# A nanobody against bacteriohemerythrin

Let us begin with a lysine. It stands on a helix of our target, bacteriohemerythrin from Methylococcus capsulatus, and the starting nanobody meets it in three ways: by packing, through a hydrogen bond and through a salt bridge. Every structure and outcome here is computed from a prediction of the interface, and none is measured.

Here is the target: MALMTWTAAEFGTNVGFADDQHKTIFDMVNKLHDTAATGNRSEIGKQLDALIDYVVMHFKSEETEMQKKGYADFAAHKAEHDKLVGVCADLQKKFHAGEAEVNQDTTRFVRDWLVNHIPKVDKLYGPCLSA

And here is the starting nanobody: QWQLVESGGGLVQAGGSLRLSCTASGFTVRDFILGWYRQTAGNEREWVAFILRDGGTDYADSVKGRFTISRDNAKNTVYLQMNSLKPEDTAVYYCAAMTADYPDRDHWGQGTPVTVSS

A model of the two together, with the target as the first chain:
Amino acid sequence: MALMTWTAAEFGTNVGFADDQHKTIFDMVNKLHDTAATGNRSEIGKQLDALIDYVVMHFKSEETEMQKKGYADFAAHKAEHDKLVGVCADLQKKFHAGEAEVNQDTTRFVRDWLVNHIPKVDKLYGPCLSA
Amino acid sequence: QWQLVESGGGLVQAGGSLRLSCTASGFTVRDFILGWYRQTAGNEREWVAFILRDGGTDYADSVKGRFTISRDNAKNTVYLQMNSLKPEDTAVYYCAAMTADYPDRDHWGQGTPVTVSS
């Protein structure tokens, strides 16, 4: 079974680009989760970098739309994004320096962050961004 | 010091093409996520296209199939090829360089205006 499965009931935001980008992130996390079990450090590094790049781009896409639409809680929402990006950047730097490993606990951390963030935080922008 | 300089904007008729360039100095474009944004009068800036460090690209729905982002590492330059231009593409176009290290430290160019006449 995949680590993460996207469903409209649990993760739908009513904002089309966000839902599509969330599905892509789920696919990337699932792929990294399986690859982490192999211990193939070269492939893990490639997938880690790709995931982090996509997350940064995704957060910028959401933040731009929140600003465009005047979403009242933009600053608090962005602060949550910045915190995850900081954690990911630190891990990425340490991984490439040989100072940290990426394993299945890493991807479970990302899963846990997403399953708390998307339904509880992203969904709140739905009425504003879909209007 | 880090700089991004856009060029290639101008006036073009609907259906036409334009190629925007963004040349970096002080850093290597290969090491960053590069993006193009645009801003129409009276509106906030909106995302147009990204190129990731691994070469993967993504586009806003409004430009898919018409615009292509690319990167020339030897020239330290990122491009936006804009085809089949429409009046609604009229905007000031900005390039930006981003990393995960400091999300608030995006580097922006000055912008290059594009006007698409009907």
């Amino acid at each position: 079974m995949a680590l993460m499965t996207w469903t409209a009931a649990e993760f739908g935001t009513n904002v089309g680009f966000a839902d599509d980008q969330h599905k892509t992130i789920f696919d990337m996390v699932n792929k990294l989760h399986d690859t982490a079990a192999t211990g193939n450090r070269s492939e893990i590094g490639k997938q880690l970098d790709a995931l982090i790049d996509y997350v940064v781009m995704h957060f910028k896409s959401e933040e731009t739309e929140m600003q465009k639409k005047g979403y009242a809680d933009f600053a608090a929402h962005k602060a949550e994004h910045d915190k995850l990006v900081g954690v990911c950047a630190d891990l990425q730097k340490k991984f490439h320096a040989g100072e940290a490993e990426v394993n299945q606990d890493t991807t479970r951390f990302v899963r846990d962050w997403l399953v708390n963030h998307i339904p509880k935080v992203d969904k709140l922008y739905g009425p504003c961004l879909s209007a | 010091q880090w700089q991004l300089v856009e060029s290639g904007g101008g006036l073009v008729q609907a259906g036409g093409s334009l190629r925007l360039s963004c040349t970096a100095s002080g850093f290597t474009v290969r090491d960053f996520i590069l993006g193009w944004y645009r801003q129409t009068a009276g509106n906030e800036r909106e995302w147009v296209a990204f190129i990731l460090r691994d070469g993967g690209t993504d586009y806003a729905d409004s430009v898919k199939g018409r615009f292509t982002i690319s990167r020339d590492n030897a020239k330290n330059t990122v491009y936006l090829q804009m085809n089949s231009l429409k009046p609604e593409d009229t905007a000031v176009y900005y390039c930006a360089a981003m990393t995960a290290d400091y999300p608030d430290r995006d580097h922006w160019g000055q912008g290059t205006p594009v006007t698409v006449s009907s």

Numbering runs sequentially along each chain, with no antibody scheme. Our lysine is target Lys60, and its partners are Met98, the backbone of Pro103, and Asp106, all in the binder's CDR3 loop. CDR1 and CDR2 cover target Asp53, Val56 and Met57, while the framework reaches target Ser61, Gln67 and Lys68. Each round makes one mutation in the best design so far, which we call the reference.

Round 1. Against the target, the Asp101Met form is predicted to perform better than the reference. In CDR3, the aspartate only grazes target Ala89 and Lys93, and the methionine holds no lasting contact, so the contacts do not explain the gain. We carry Met101 forward.

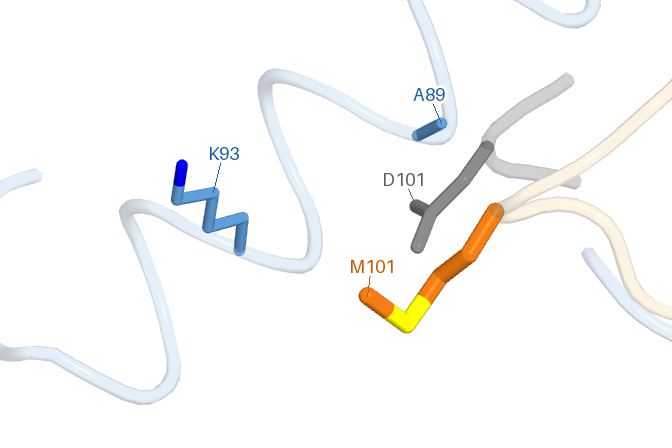
Asp101Met near target Ala89 and Lys93, with the old side chain in gray, the new one in orange and target residues in blue. Dashes in these pictures mark polar contacts in a single prediction; the discussion ignores those that don't recur across predictions.

Round 2. For Leu52Phe, in CDR2, the computed call is far worse. The leucine rests against target Asp53, Tyr54 and Met57, whereas with phenylalanine the nanobody cannot be placed reliably. Both side chains are hydrophobic, so the likely problem is shape: a broad, rigid ring may not fit where leucine does. Leu52 stays.

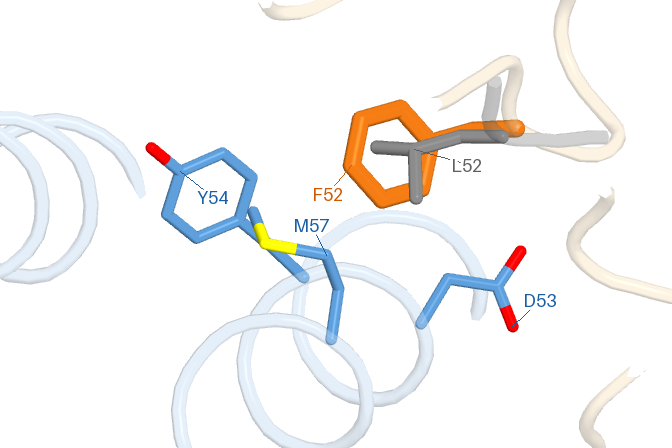
Leu52Phe, with target Asp53, Tyr54 and Met57.

Round 3. Applied to the reference, Asp104Arg disfavors predicted binding. This CDR3 aspartate pairs with target Lys78 in the starting design, though it has no stable partner in the present reference. Arginine brings a positive charge close to target Lys60, and repulsion is a plausible cost. Among other changes, binder Tyr37 and Glu44 lose their packing against target Thr64 and Gln67. We keep the aspartate.

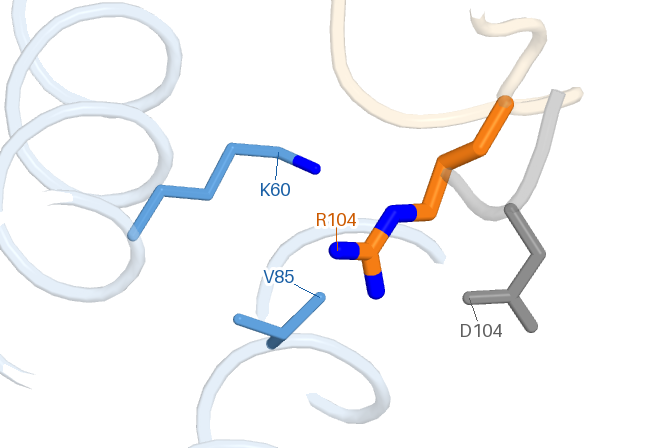
Asp104Arg, with target Lys60 and Val85 and the old binder laid onto the new pose.

Round 4. With Asp104Lys, expected affinity is sharply down. We again replace an aspartate that lacks a firm contact, and this time no trustworthy complex emerges. Two positive side chains have now done poorly here, which suggests that this charge is unwelcome near the target's lysines. The reference stands.

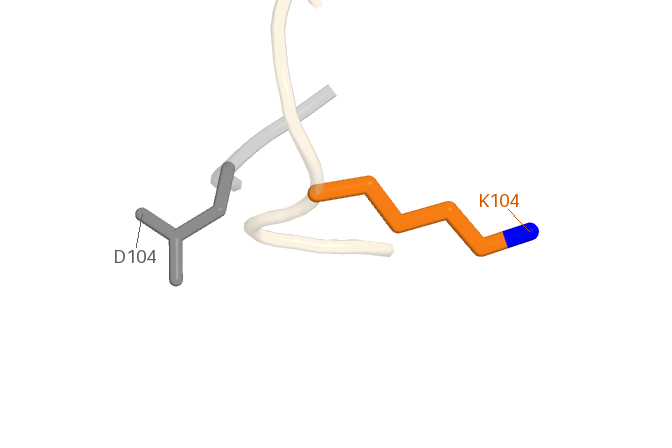
Asp104Lys, with the old binder laid onto the new pose and no target residue near enough to draw.

Round 5. The Pro103Tyr form performs far better than the reference in the prediction. At this CDR3 position, proline leans only on target Val85. Tyrosine keeps that contact and spreads across target Val56, Phe59, Lys60 and Glu63, with a hydrogen bond to Glu63 and another from its backbone to Lys60. The ring probably fills a largely hydrophobic patch while its hydroxyl finds a polar partner. The gain comes despite the loss of hydrogen bonds from binder Asp58 and Asp61, and Tyr103 joins the reference.

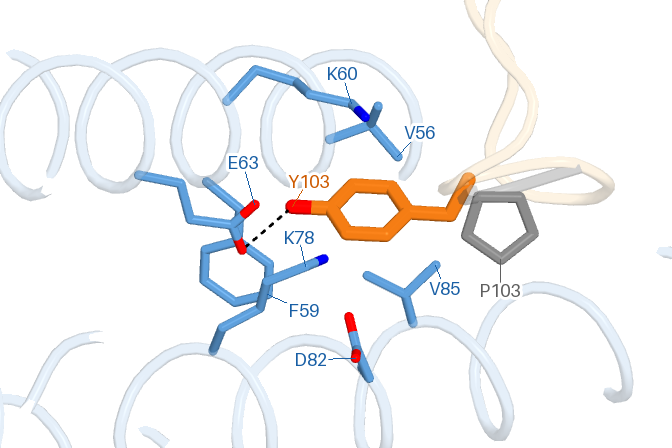
Pro103Tyr among target residues including Val56, Phe59, Lys60, Glu63 and Val85.

Round 6. For Met98Ile, the modelled verdict is much worse. This CDR3 methionine lies against target Lys60, and with isoleucine the prediction settles on no dependable arrangement. A flexible, unbranched chain can follow the hydrocarbon stem of a lysine, something a shorter, branched one may be unable to do. We retain Met98.

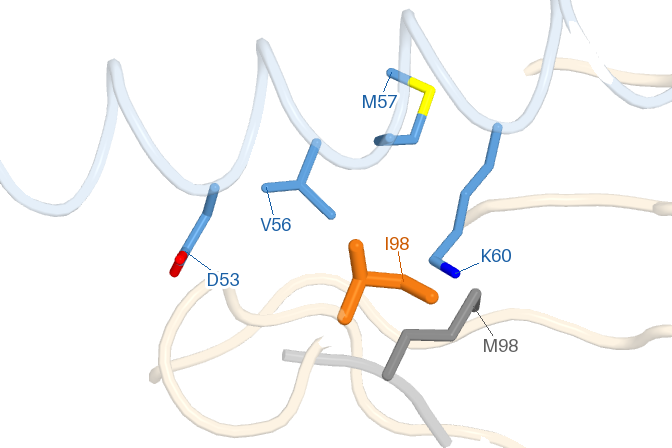
Met98Ile, with target Asp53, Val56, Met57 and Lys60.

Round 7. Introducing Asp104Tyr strongly disfavors computed binding. In the current reference, the aspartate forms a salt bridge with target Lys78, although it also sits near the like charge of target Asp82. Tyrosine hydrogen-bonds to Asp82 and packs against it and Val85. That sounds attractive, but the salt bridge is gone, and neighbouring binder Tyr103 loses touch with target Val56. Those losses may outweigh the new contacts, and Asp104 remains.

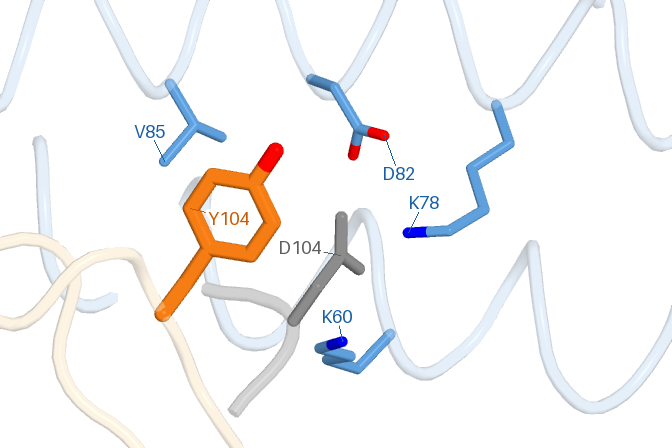
Asp104Tyr, with target Lys60, Lys78, Asp82 and Val85 and the old binder superimposed on the new pose.

Round 8. With Tyr103Thr, predicted affinity falls steeply. The tyrosine's broad packing and its hydrogen bonds to target Lys60 and Glu63 give way to a complex too uncertain to interpret. Threonine also has a hydroxyl, but it presumably lacks the reach and surface of the ring. We keep the tyrosine.

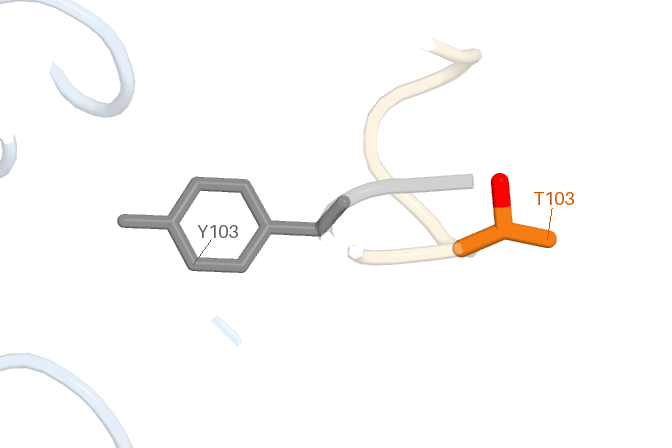
Tyr103Thr, with the old binder overlaid on the new pose and no target residue within drawing range.

Round 9. The Met101Glu form is predicted to perform about on a par with the reference. By now the methionine rests against target Lys93, while glutamate just brushes target Ala89. Notice that restoring a negative charge has no clear cost, so charge removal alone is a doubtful explanation for the first round. Met101 stays.

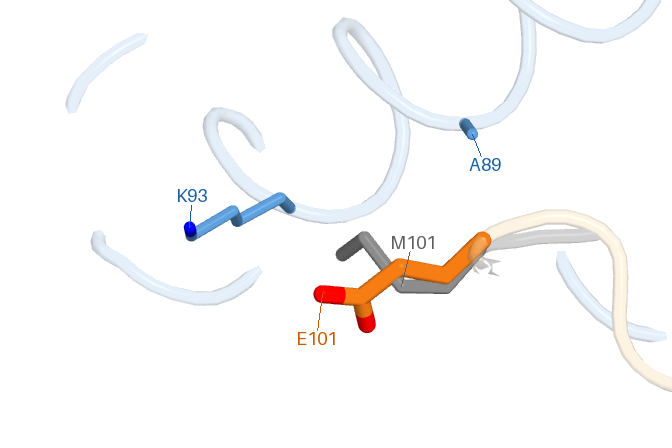
Met101Glu, with target Ala89 and Lys93.

Round 10. For Arg30Ser, in CDR1, the computed call is no real difference. Neither side chain engages the target consistently, which probably explains the tolerance. Elsewhere, binder Asp58 gains a hydrogen bond to target Tyr54, and binder Glu46 loses packing against target Lys68. The mutation is not carried forward.

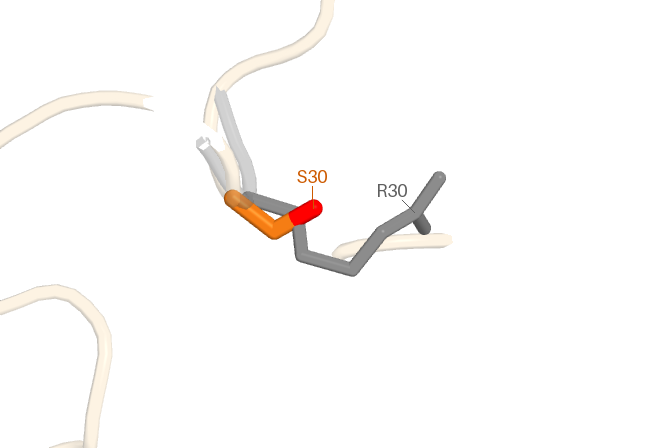
Arg30Ser, with no target residue close enough to show.

Round 11. Applied to the reference, Met98Asp weighs heavily against predicted binding. Like methionine, aspartate touches target Lys60, and it even adds a salt bridge. But other contacts rearrange: binder Leu52 and Asp58 come off target Met57, and binder Glu46 approaches the like charge of target Glu65. Together with the isoleucine result, this suggests that methionine's long, flexible chain helps seat the wider interface. Met98 is kept.

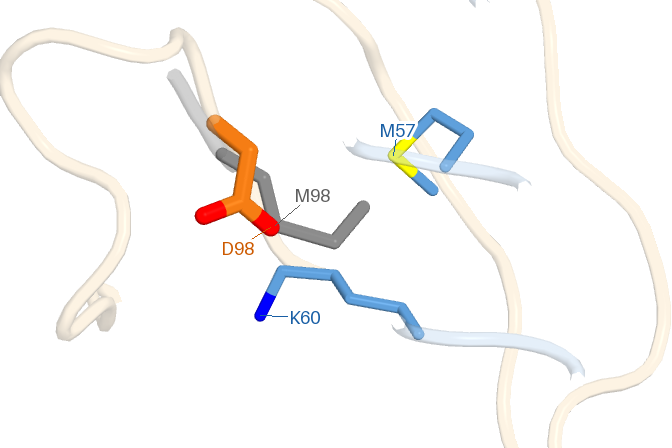
Met98Asp, with target Met57 and Lys60.

Round 12. With Arg53Lys, expected affinity is slightly up. The binder's CDR2 arginine makes a salt bridge with target Asp53. Lysine preserves that bridge and also packs against the aspartate, perhaps because its slimmer tip fits more closely. We take this small gain into the reference.

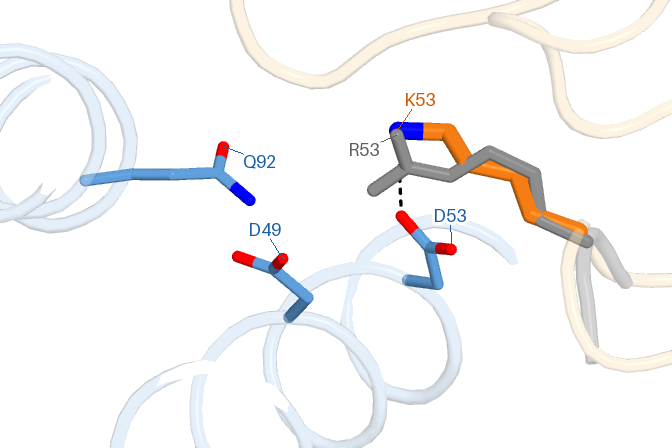
Binder mutation Arg53Lys, with target Asp49, Asp53 and Gln92.

Round 13. The Tyr103Pro form is modelled to perform far worse than the reference. The restored proline holds none of the tyrosine's contacts around target Lys60 and Glu63, and the nanobody shifts on the target. Binder Ile33, Tyr37 and Glu44 lose their packing against target Val56, Thr64 and Gln67, respectively. Tyr103 thus appears to anchor more than its own loop, and it stays.

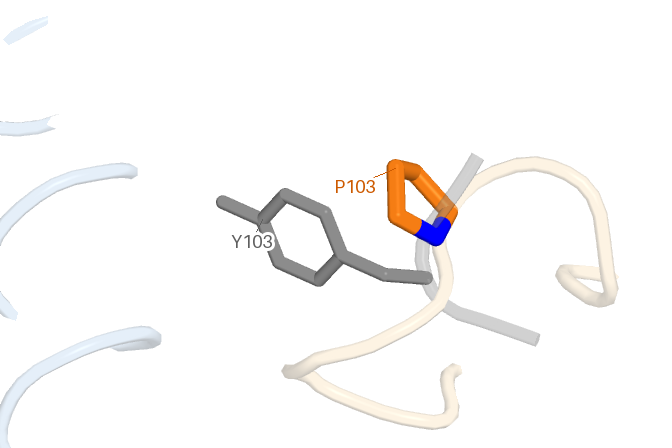
Tyr103Pro, with the old binder laid onto the new pose and no target residue near enough to include.

Round 14. For Tyr103Trp, the predicted verdict is much worse. Tryptophan covers the same target residues as tyrosine and adds Asp82. However, it hydrogen-bonds to Asp82 in place of Glu63 and Lys60, and binder Asp104 loses its salt bridge with target Lys78. Aromatic bulk alone seems insufficient without the matching polar contacts. The reference is unchanged.

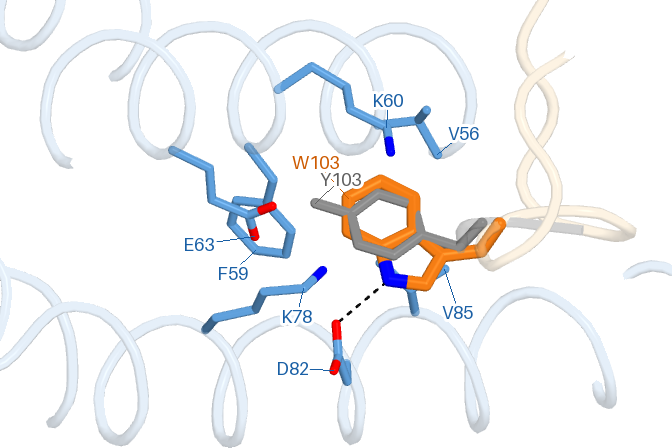
Tyr103Trp among target residues including Phe59, Lys60, Glu63, Lys78 and Asp82.

The best design overall is therefore the one from round 12. It carries Asp101Met, Pro103Tyr and Arg53Lys, and it is predicted to bind far better than the start, with a confidently modelled interface.

Here is its sequence: QWQLVESGGGLVQAGGSLRLSCTASGFTVRDFILGWYRQTAGNEREWVAFILKDGGTDYADSVKGRFTISRDNAKNTVYLQMNSLKPEDTAVYYCAAMTAMYYDRDHWGQGTPVTVSS

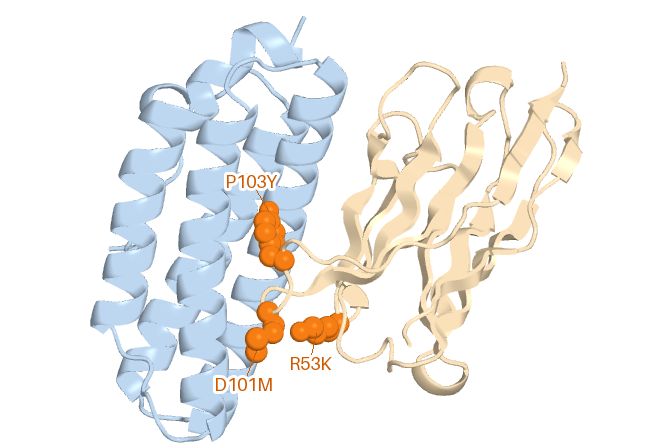
The whole final complex, with the target in pale blue, the binder in pale orange and the side chains that differ from the start as orange spheres.

So what does this target want from a binder? Above all, the predictions favor a CDR3 fitted around target Lys60. That means tyrosine at binder position 103, covering target Val56, Phe59 and Val85 and bonding to Glu63, along with a flexible methionine at 98 and an aspartate at 104 that can pair with target Lys78. In CDR2, they favor leucine at 52 and a positive residue at 53 facing target Asp53, with lysine slightly ahead of arginine.

The modelled interface also draws on positions never varied here. Binder Asp106 and Glu46 form salt bridges with target Lys60 and Lys68, while binder Ile33, Tyr37, Trp47 and Phe50 supply packing. There is more freedom at binder position 30, where serine matches arginine, and at 101, where glutamate matches methionine.

The predictions argue against a positive charge or tyrosine at binder position 104, phenylalanine at 52, isoleucine or aspartate at 98, and proline, threonine or tryptophan at 103. They also counsel caution about any new salt bridge or hydrogen bond that comes at the expense of the contacts around it.